# Fitting an antibody to a bacterial glyoxalase-family protein

This site asks a binder to meet several kinds of chemistry at once. An exposed loop offers backbone groups and glutamine amides, acidic and basic side chains lie close together, and a helix adds a hydrophobic patch. Polar groups that lose water on binding generally need new partners in return.

The target is a bacterial glyoxalase/bleomycin resistance protein/dioxygenase, and the binder is an antibody Fv. All structures and binding outcomes here are computed predictions, and none has been measured.

Target sequence: MKRFHIALAVANLDDSIADYSRRLGQPPSAIVPGKYAMWRTDLLNFSINETPAQAGQLRHVGFEDDSAAAYSSSVDVNGLEWELFSAAEQDARIVSTYGKAVRSTPL

Starting design: VH: EVKLVESGGGLVKPGGSLKLSCAASGFTLSSFILSWVRQTADKRLEWVASINLVGTAFYSGSVKGRFTISRDIARNILYLQMSSLRSEDTAMYYCARTKLGSSGFEHWGQGTLVTVSS VL: DVVVTQTPLSLPVSLGDQASISCRSSEVVVDLDFDIHLEWYLQKPGQSPKLLIYKGRLPNPGVPDRFSGSGSGTDFTLKISRVEAEDLGVYYCFDSKYVPMKFGGGTKLEIK

Here is the predicted structure of the unmutated complex.
């Protein structure tokens, strides 16, 4: 399974969650209150971080790929970072940093 | 070609006001985070203020309430309005623009000197 | 406010030496998307600062490959594998994750 990954900086997490959930047609797959949200659709891994000073900035792109053995990245000709990671690795990072409270509960 | 050119520095008395300008070319201001960074005589660098893509301003504690960052999108000019100036505000003031996809200041102007002295 | 600590404050070298500069932030500068909000700058005498390393490890275009950044969490290192005369100046790290953003105090790289 391979998803295209996009990471944005946002000003307000809750406002962004409401807006992006509407646009993507589903609630977030993971939320860390006041900090982070991520959606996994069939084709997309879309993540946001609440960093108001950087709001509106595209931070990086990449691929979520189940065959990826480890996180890696490279930089394209324009200086944009491209990441490669598995869904399991992304999930483990979220849990290890913020513990059990970071997983969204059923709504 | 990205260029940033600061102007408006000079000598000013304590309690005075000064407005700095940063003329930008080679990019659109609304597409990047813009900042003012100052350097004192001891070579320390201090982030002063930033304005994000939607125009929201952020300030260091040392200048909050006294300085205002703003931008004129139509003219492609960044401003720093300085009020209630103090001797510790004496510095070289740089305008800086972030790199695509990061918070790093990829482009800097040459700086404009502000001296606050009796 | 975060505190950013750079060591050493002065680093005398001979040309051709390896140099290593440390930067520590009082708060974690890595976010949940693996982005590192730590930058390195070089200011040569009479010039504006120039970006060397962004995202803690990525060289800015045009930066020679003798410069490398590494680290994680709160602790970061800039290394120069073989110092050249054009590398002399003051190096600054910058924590850009938190407001107010903070520079380190600087490290002067100079000839012994």
């Amino acid at each position: 399974m391979k998803r295209f990954h996009i990471a944005l900086a946002v000003a307000n997490l809750d406002d962004s969650i409401a807006d992006y959930s509407r646009r993507l047609g589903q609630p977030p797959s993971a939320i860390v209150p006041g900090k982070y949200a991520m959606w996994r659709t069939d084709l997309l891994n879309f993540s946001i971080n609440e960093t108001p000073a950087q709001a509106g900035q595209l931070r990086h792109v990449g691929f979520e790929d189940d065959s990826a053995a480890a996180y890696s990245s490279s930089v394209d000709v324009n200086g944009l970072e491209w990441e490669l990671f598995s869904a399991a690795e992304q999930d483990a990072r979220i849990v290890s940093t913020y513990g059990k409270a970071v997983r969204s509960t059923p709504l | 070609e990205v260029k940033l050119v600061e102007s408006g520095g000079g000598l000013v008395k304590p309690g005075g006001s000064l407005k700095l300008s940063c003329a930008a070319s080679g990019f659109t201001l609304s597409s990047f985070i813009l900042s003012w960074v100052r350097q004192t005589a001891d070579k320390r660098l201090e982030w002063v203020a930033s304005i994000n893509l939607v125009g929201t301003a952020f300030y260091s504690g040392s200048v909050k309430g006294r300085f205002t960052i703003s931008r004129d999108i139509a003219r492609n000019i960044l401003y720093l309005q300085m009020s209630s100036l103090r001797s510790e505000d004496t510095a070289m003031y740089y305008c800086a623009r972030t790199k695509l996809g990061s918070s790093g200041f990829e482009h800097w102007g040459q700086g404009t000197l502000v001296t606050v002295s009796s | 406010d975060v505190v950013v600590t750079q060591t050493p404050l002065s680093l005398p070298v001979s040309l051709g030496d390896q140099a290593s500069i440390s930067c520590r932030s009082s708060e974690v500068v890595v976010d949940l998307d693996f982005d590192i909000h730590l930058e390195w700058y070089l200011q040569k005498p009479g010039q504006s600062p120039k970006l060397l390393i962004y995202k803690g490890r990525l060289p800015n275009p045009g930066v020679p490959d003798r410069f490398s950044g590494s680290g994680s969490g709160t602790d970061f290192t800039l290394k120069i594998s073989r110092v050249e005369a054009e590398d002399l100046g003051v190096y600054y790290c910058f924590d850009s994750k938190y407001v107010p953003m903070k520079f380190g105090g600087g490290t002067k790289l100079e000839i012994k």

Binder residues are marked VH or VL, and unmarked residues belong to the target. Numbering runs sequentially along each chain, without an antibody numbering scheme. Each candidate is made from the running best, and its edits carry forward only if it ranks higher.

## 1. VH I33P

Is the predicted effect of VH I33P on affinity enhancing, neutral or detrimental?

Detrimental. In CDR-H1, proline rests against Q54 and Q57 just as isoleucine does, so the contacts do not explain the drop. Proline's constraint on the backbone may be responsible.

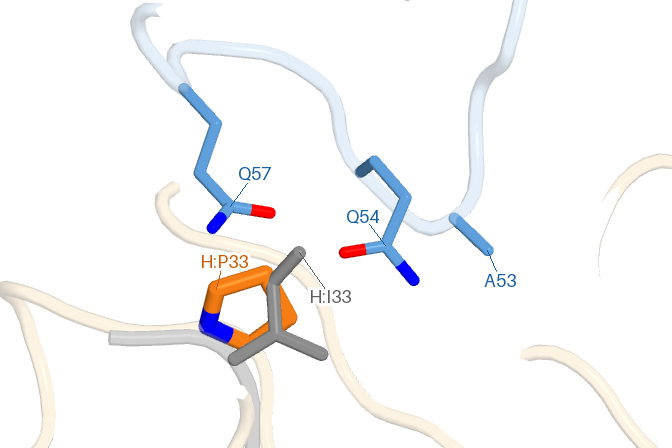
VH I33P beside A53, Q54 and Q57, with the old side chain gray, the new one orange and target residues blue. Throughout, dashed lines are the polar contacts of just the one model drawn; the text goes by what most predictions agree on, which may be fewer bonds.

## 2. VH F105L

Where is the VH F105L candidate predicted to land relative to the running best?

On par, so the edit is not kept. Neither side chain at this CDR-H3 position stays in contact with the target, which may explain the tolerance.

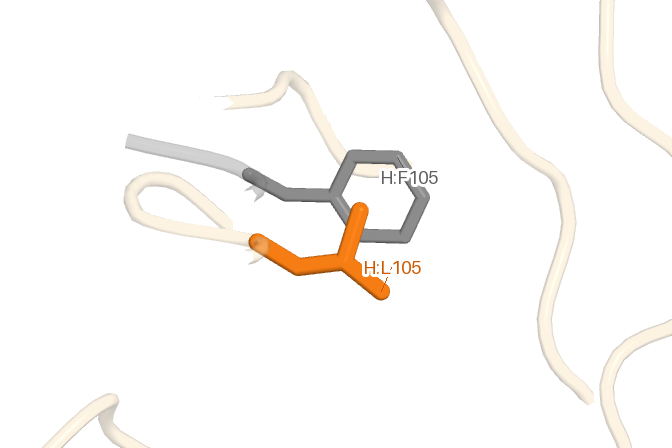
VH F105L, with no target residue near enough to draw.

## 3. VH N52S

Suppose VH N52S is present. Is the Fv expected to become a poorer binder?

Yes, a poorer one. The CDR-H2 asparagine hydrogen-bonds to the backbone of P52, whereas serine only grazes P52, A53 and A55. Serine is probably too short to preserve the bond.

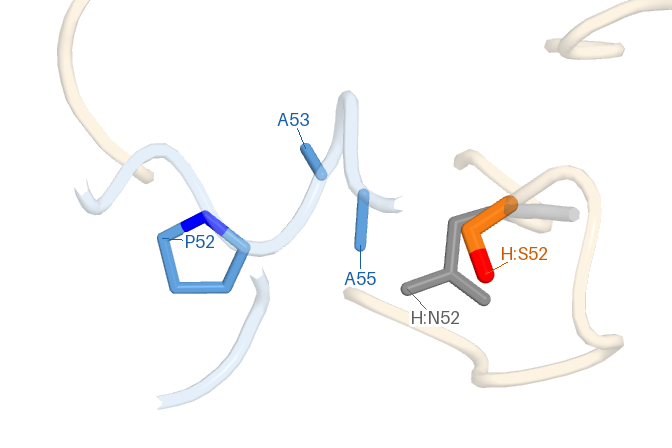
VH N52S with P52, A53 and A55.

## 4. VH L53A and VL D33M

Do VH L53A and VL D33M together enhance, preserve or reduce predicted affinity?

They reduce it. In CDR-H2, alanine gives up leucine's packing against G56. In CDR-L1, aspartate's hydrogen bonds to S47 and N49 and salt bridge with R59 disappear, and methionine lies against F85, Q90 and R93 instead. Either edit could be responsible.

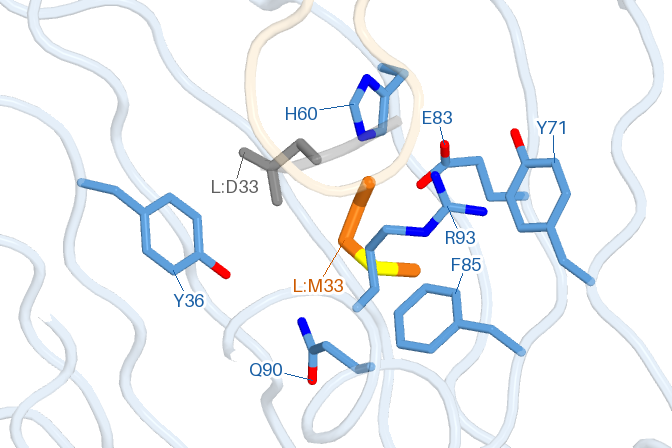
VL D33M among target residues including H60, F85, Q90 and R93.

## 5. VL D33G

Where does the prediction place VL D33G against the running best?

About level, and aspartate stays. Glycine loses the side-chain bonds to S47, N49 and R59, but its backbone bonds to T97, and that of VL L32 bonds to Y98. The loop may compensate by settling differently, which suggests that the aspartate's contacts are replaceable.

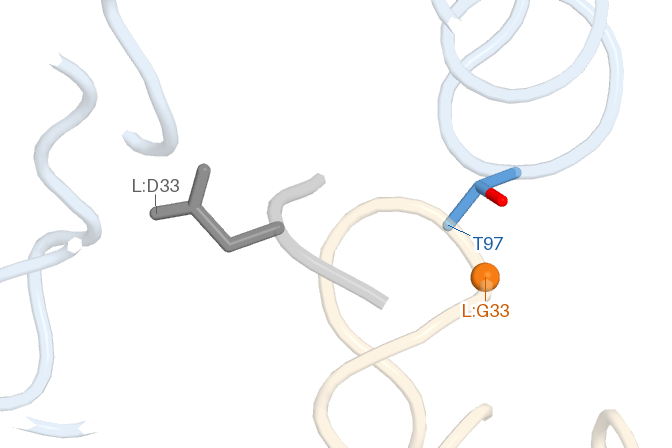
VL D33G near T97, with the old binder laid onto the new pose.

## 6. VH I33V and VH L53F

With VH I33V and VH L53F in place, is binding expected to weaken?

Yes. Valine keeps contact with Q54 but loses Q57, while phenylalanine touches both G56 and Q57. Elsewhere, VL D31 and VL D33 lose their salt bridges with R59. The effects of the paired edits cannot be separated.

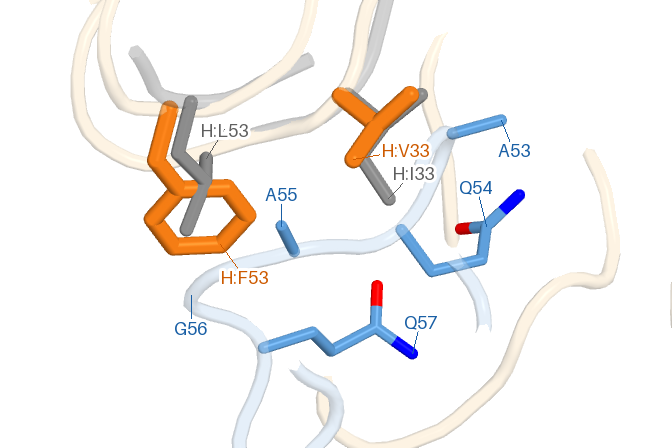
VH I33V and VH L53F along the target loop from A53 to Q57.

## 7. VH L53Q

How does VH L53Q classify in modelled affinity: enhancing, neutral or detrimental?

Detrimental. Glutamine retains leucine's contact with G56 and adds a hydrogen bond to its backbone. That bond may not repay the cost of stripping water from the amide.

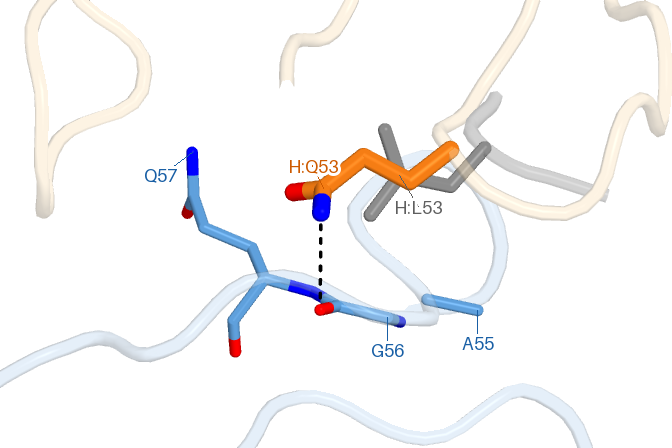
VH L53Q with A55, G56 and Q57.

## 8. VH I33T and VL D33I

Where does a candidate with VH I33T and VL D33I land in the predictions?

Below the running best. Threonine keeps the Q54 contact and hydrogen-bonds to Q57 and the A53 backbone. The new VL isoleucine trades bonds to S47, N49 and R59 for packing against Y71 and R93. Neither edit can be blamed alone.

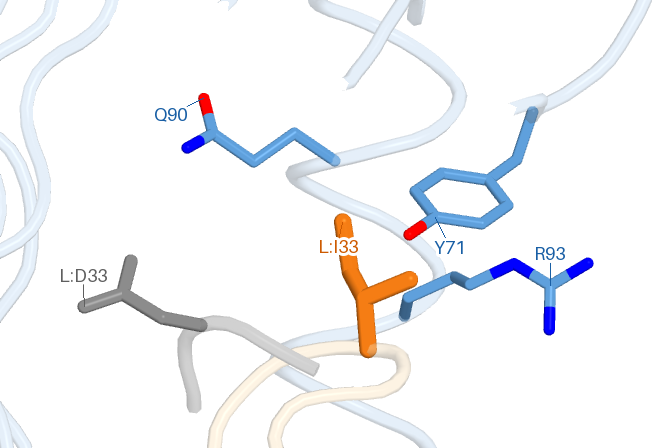
VL D33I with Y71, Q90 and R93, the old binder overlaid on the new pose.

## 9. VH F58W

Suppose the Fv carries VH F58W. Is it predicted to bind less well?

Yes, less well. Both rings at this CDR-H2 position lie against P52 and A53. The larger indole finds no additional partner, but the contacts leave the decline unexplained.

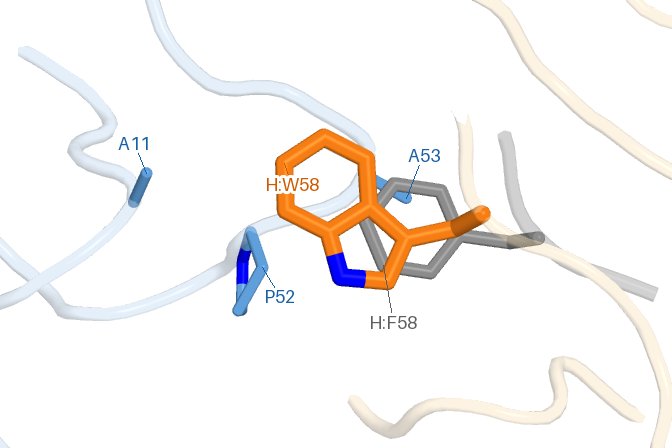
VH F58W with A11, P52 and A53.

## 10. VL L32A and VL S96D

Is the computed effect of VL L32A with VL S96D enhancing, neutral or detrimental?

Enhancing, and both edits enter the running best. In CDR-L1, alanine keeps leucine's contacts with Y36, I94 and Y98 while releasing V32 and T97. In CDR-L3, serine scarcely reaches Q54, whereas aspartate bonds to it through both backbone and side chain.

VH S103 also gains hydrogen bonds to Q54 and R59, while VL D31 and VL D33 lose their salt bridges with R59. An easier fit at the helix or better pairing with Q54 could account for the gain, but neither edit is tested alone.

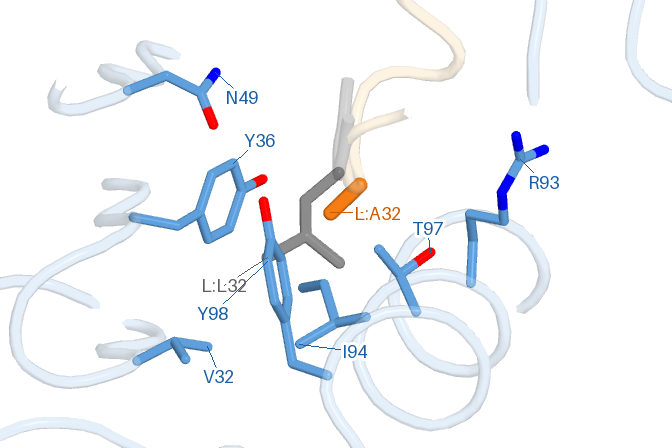
VL L32A among target residues including V32, Y36, I94, T97 and Y98.

## 11. VH G101N

Where is VH G101N predicted to stand relative to the running best?

Above it, so the edit is kept. The CDR-H3 glycine only brushes Q57, L58 and R59. Asparagine hydrogen-bonds to the L58 backbone and rests against L80, apparently filling unused space with a group that finds a polar partner.

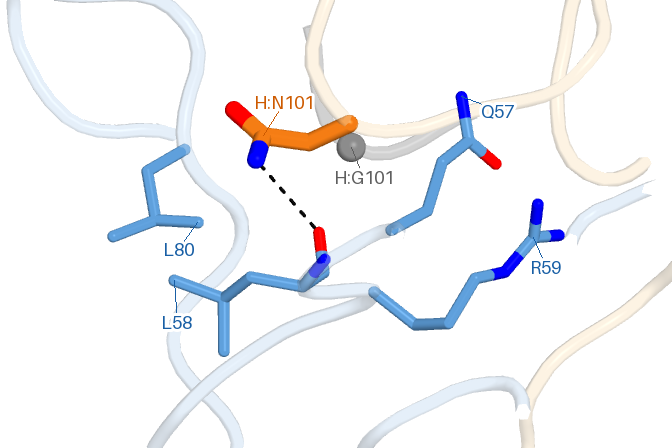
VH G101N with Q57, L58, R59 and L80.

## 12. VH N52S and VH S102T

If VH N52S and VH S102T are added, is a poorer binder expected?

Yes. Serine again loses the bond to the P52 backbone, while threonine in CDR-H3 preserves its position's backbone bond to Q57. VH N52S is the likelier cause, since it also ranks lower on its own.

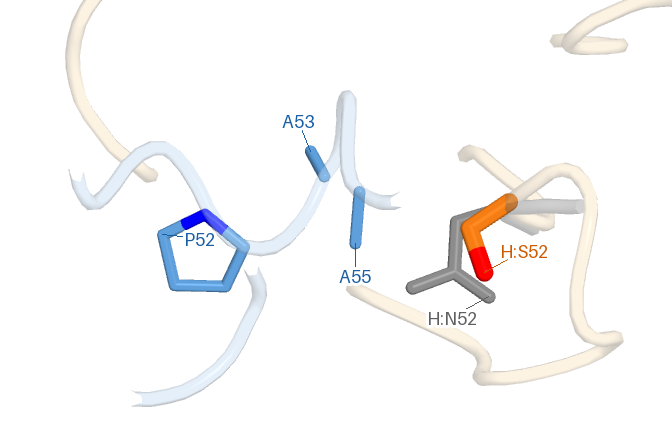
VH N52S beside P52, A53 and A55.

## 13. VL D31Y

Is VL D31Y enhancing, neutral or detrimental for predicted affinity?

Neutral, and it is not kept. The CDR-L1 aspartate touches and hydrogen-bonds to N49. Tyrosine spreads across K35, N49, T51 and Y98 and bonds to the E50 backbone. Nearby VL D33 loses hydrogen bonds to Y36 and Q90, which may offset the broader contact.

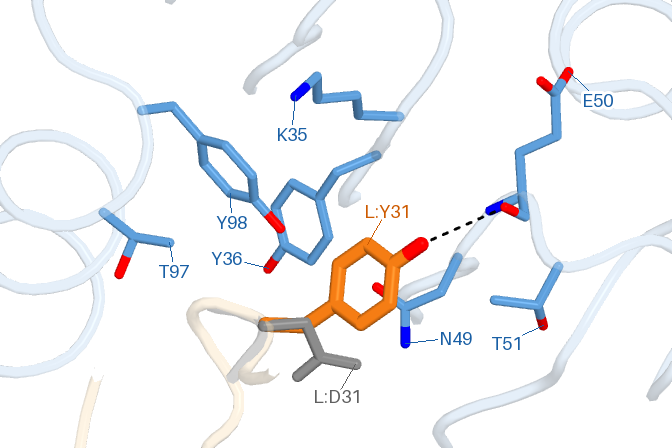
VL D31Y among target residues including K35, N49, E50, T51 and Y98.

## 14. VL D31N

Where does the computed ranking put VL D31N relative to the running best?

Above it, and the edit carries forward. Asparagine stays against N49 without aspartate's hydrogen bond, while VL D33 gains contact with H60 and VL H37 with T51. Removing a charge from this acidic loop may help it settle. Tyrosine removes the same charge without a gain, so compact shape probably matters too.

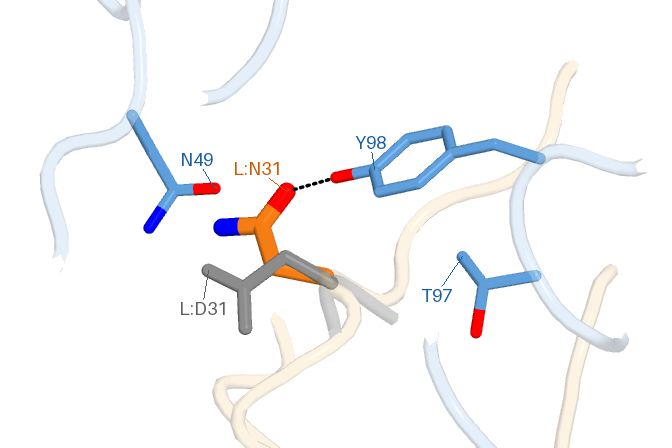
VL D31N with N49, T97 and Y98.

## 15. VH I33N

Suppose VH I33N is introduced. Does modelled binding become poorer?

Yes, so isoleucine stays. It sits against Q54 and Q57, which asparagine hardly reaches. Although those partners are polar, this position seems to favor isoleucine's nonpolar shape.

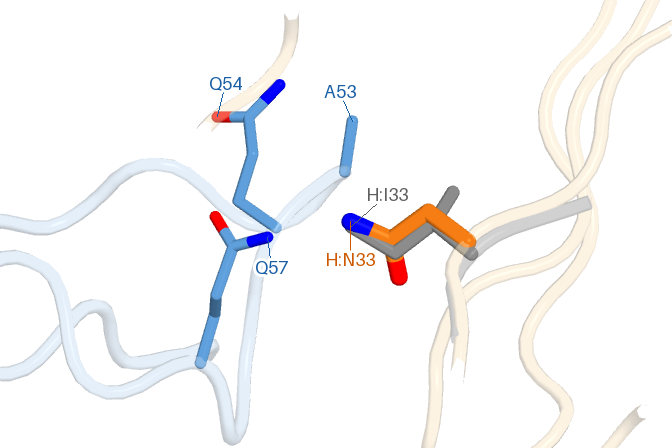
VH I33N with A53, Q54 and Q57.

## The resulting design

Candidate 14 is the overall best, combining VH G101N with VL D31N, VL L32A and VL S96D. It ranks far above the start, and its interface is predicted with confidence.

Final sequence: VH: EVKLVESGGGLVKPGGSLKLSCAASGFTLSSFILSWVRQTADKRLEWVASINLVGTAFYSGSVKGRFTISRDIARNILYLQMSSLRSEDTAMYYCARTKLNSSGFEHWGQGTLVTVSS VL: DVVVTQTPLSLPVSLGDQASISCRSSEVVVNADFDIHLEWYLQKPGQSPKLLIYKGRLPNPGVPDRFSGSGSGTDFTLKISRVEAEDLGVYYCFDDKYVPMKFGGGTKLEIK

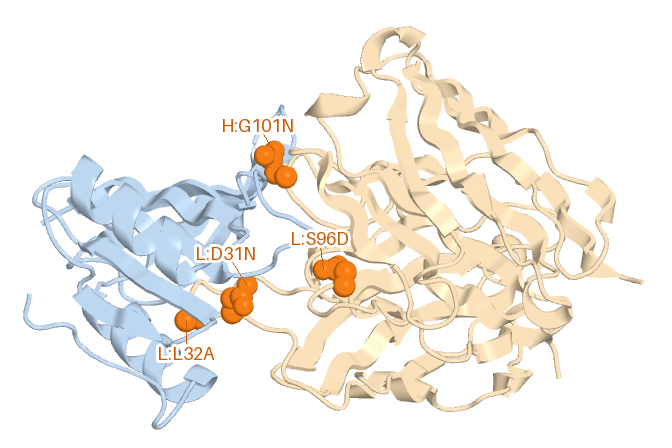
The whole final complex, with the target pale blue, the binder pale orange and side chains that differ from the start as orange spheres.

## What this target wants from a binder

Along the target loop from P52 to L58, the predictions favor hydrophobic packing from VH I33, VH L53 and VH F58, alongside asparagines that reach the target backbone, VH N52 and VH N101. The backbones of VH L100 and VH S102 hold Q57, and that of VL D96 holds Q54.

In CDR-L1, they favor a compact neutral amide at VL N31. Small VL A32 suffices against Y36, I94 and Y98, though its benefit is seen only together with acidic VL D96. Aromatic VL F34 lies against Y71 and R93, VL D35 pairs with R59, and VL K55 and VL R57 pair with E81, but no edit tests these positions.

The predictions disfavor proline or asparagine in place of VH I33, serine for VH N52, glutamine for VH L53 and tryptophan for VH F58. VL D33 tolerates glycine, while bulky hydrophobic replacements appear only in pairs of edits that rank lower. An added hydrogen bond or a larger side chain does not by itself ensure better predicted binding.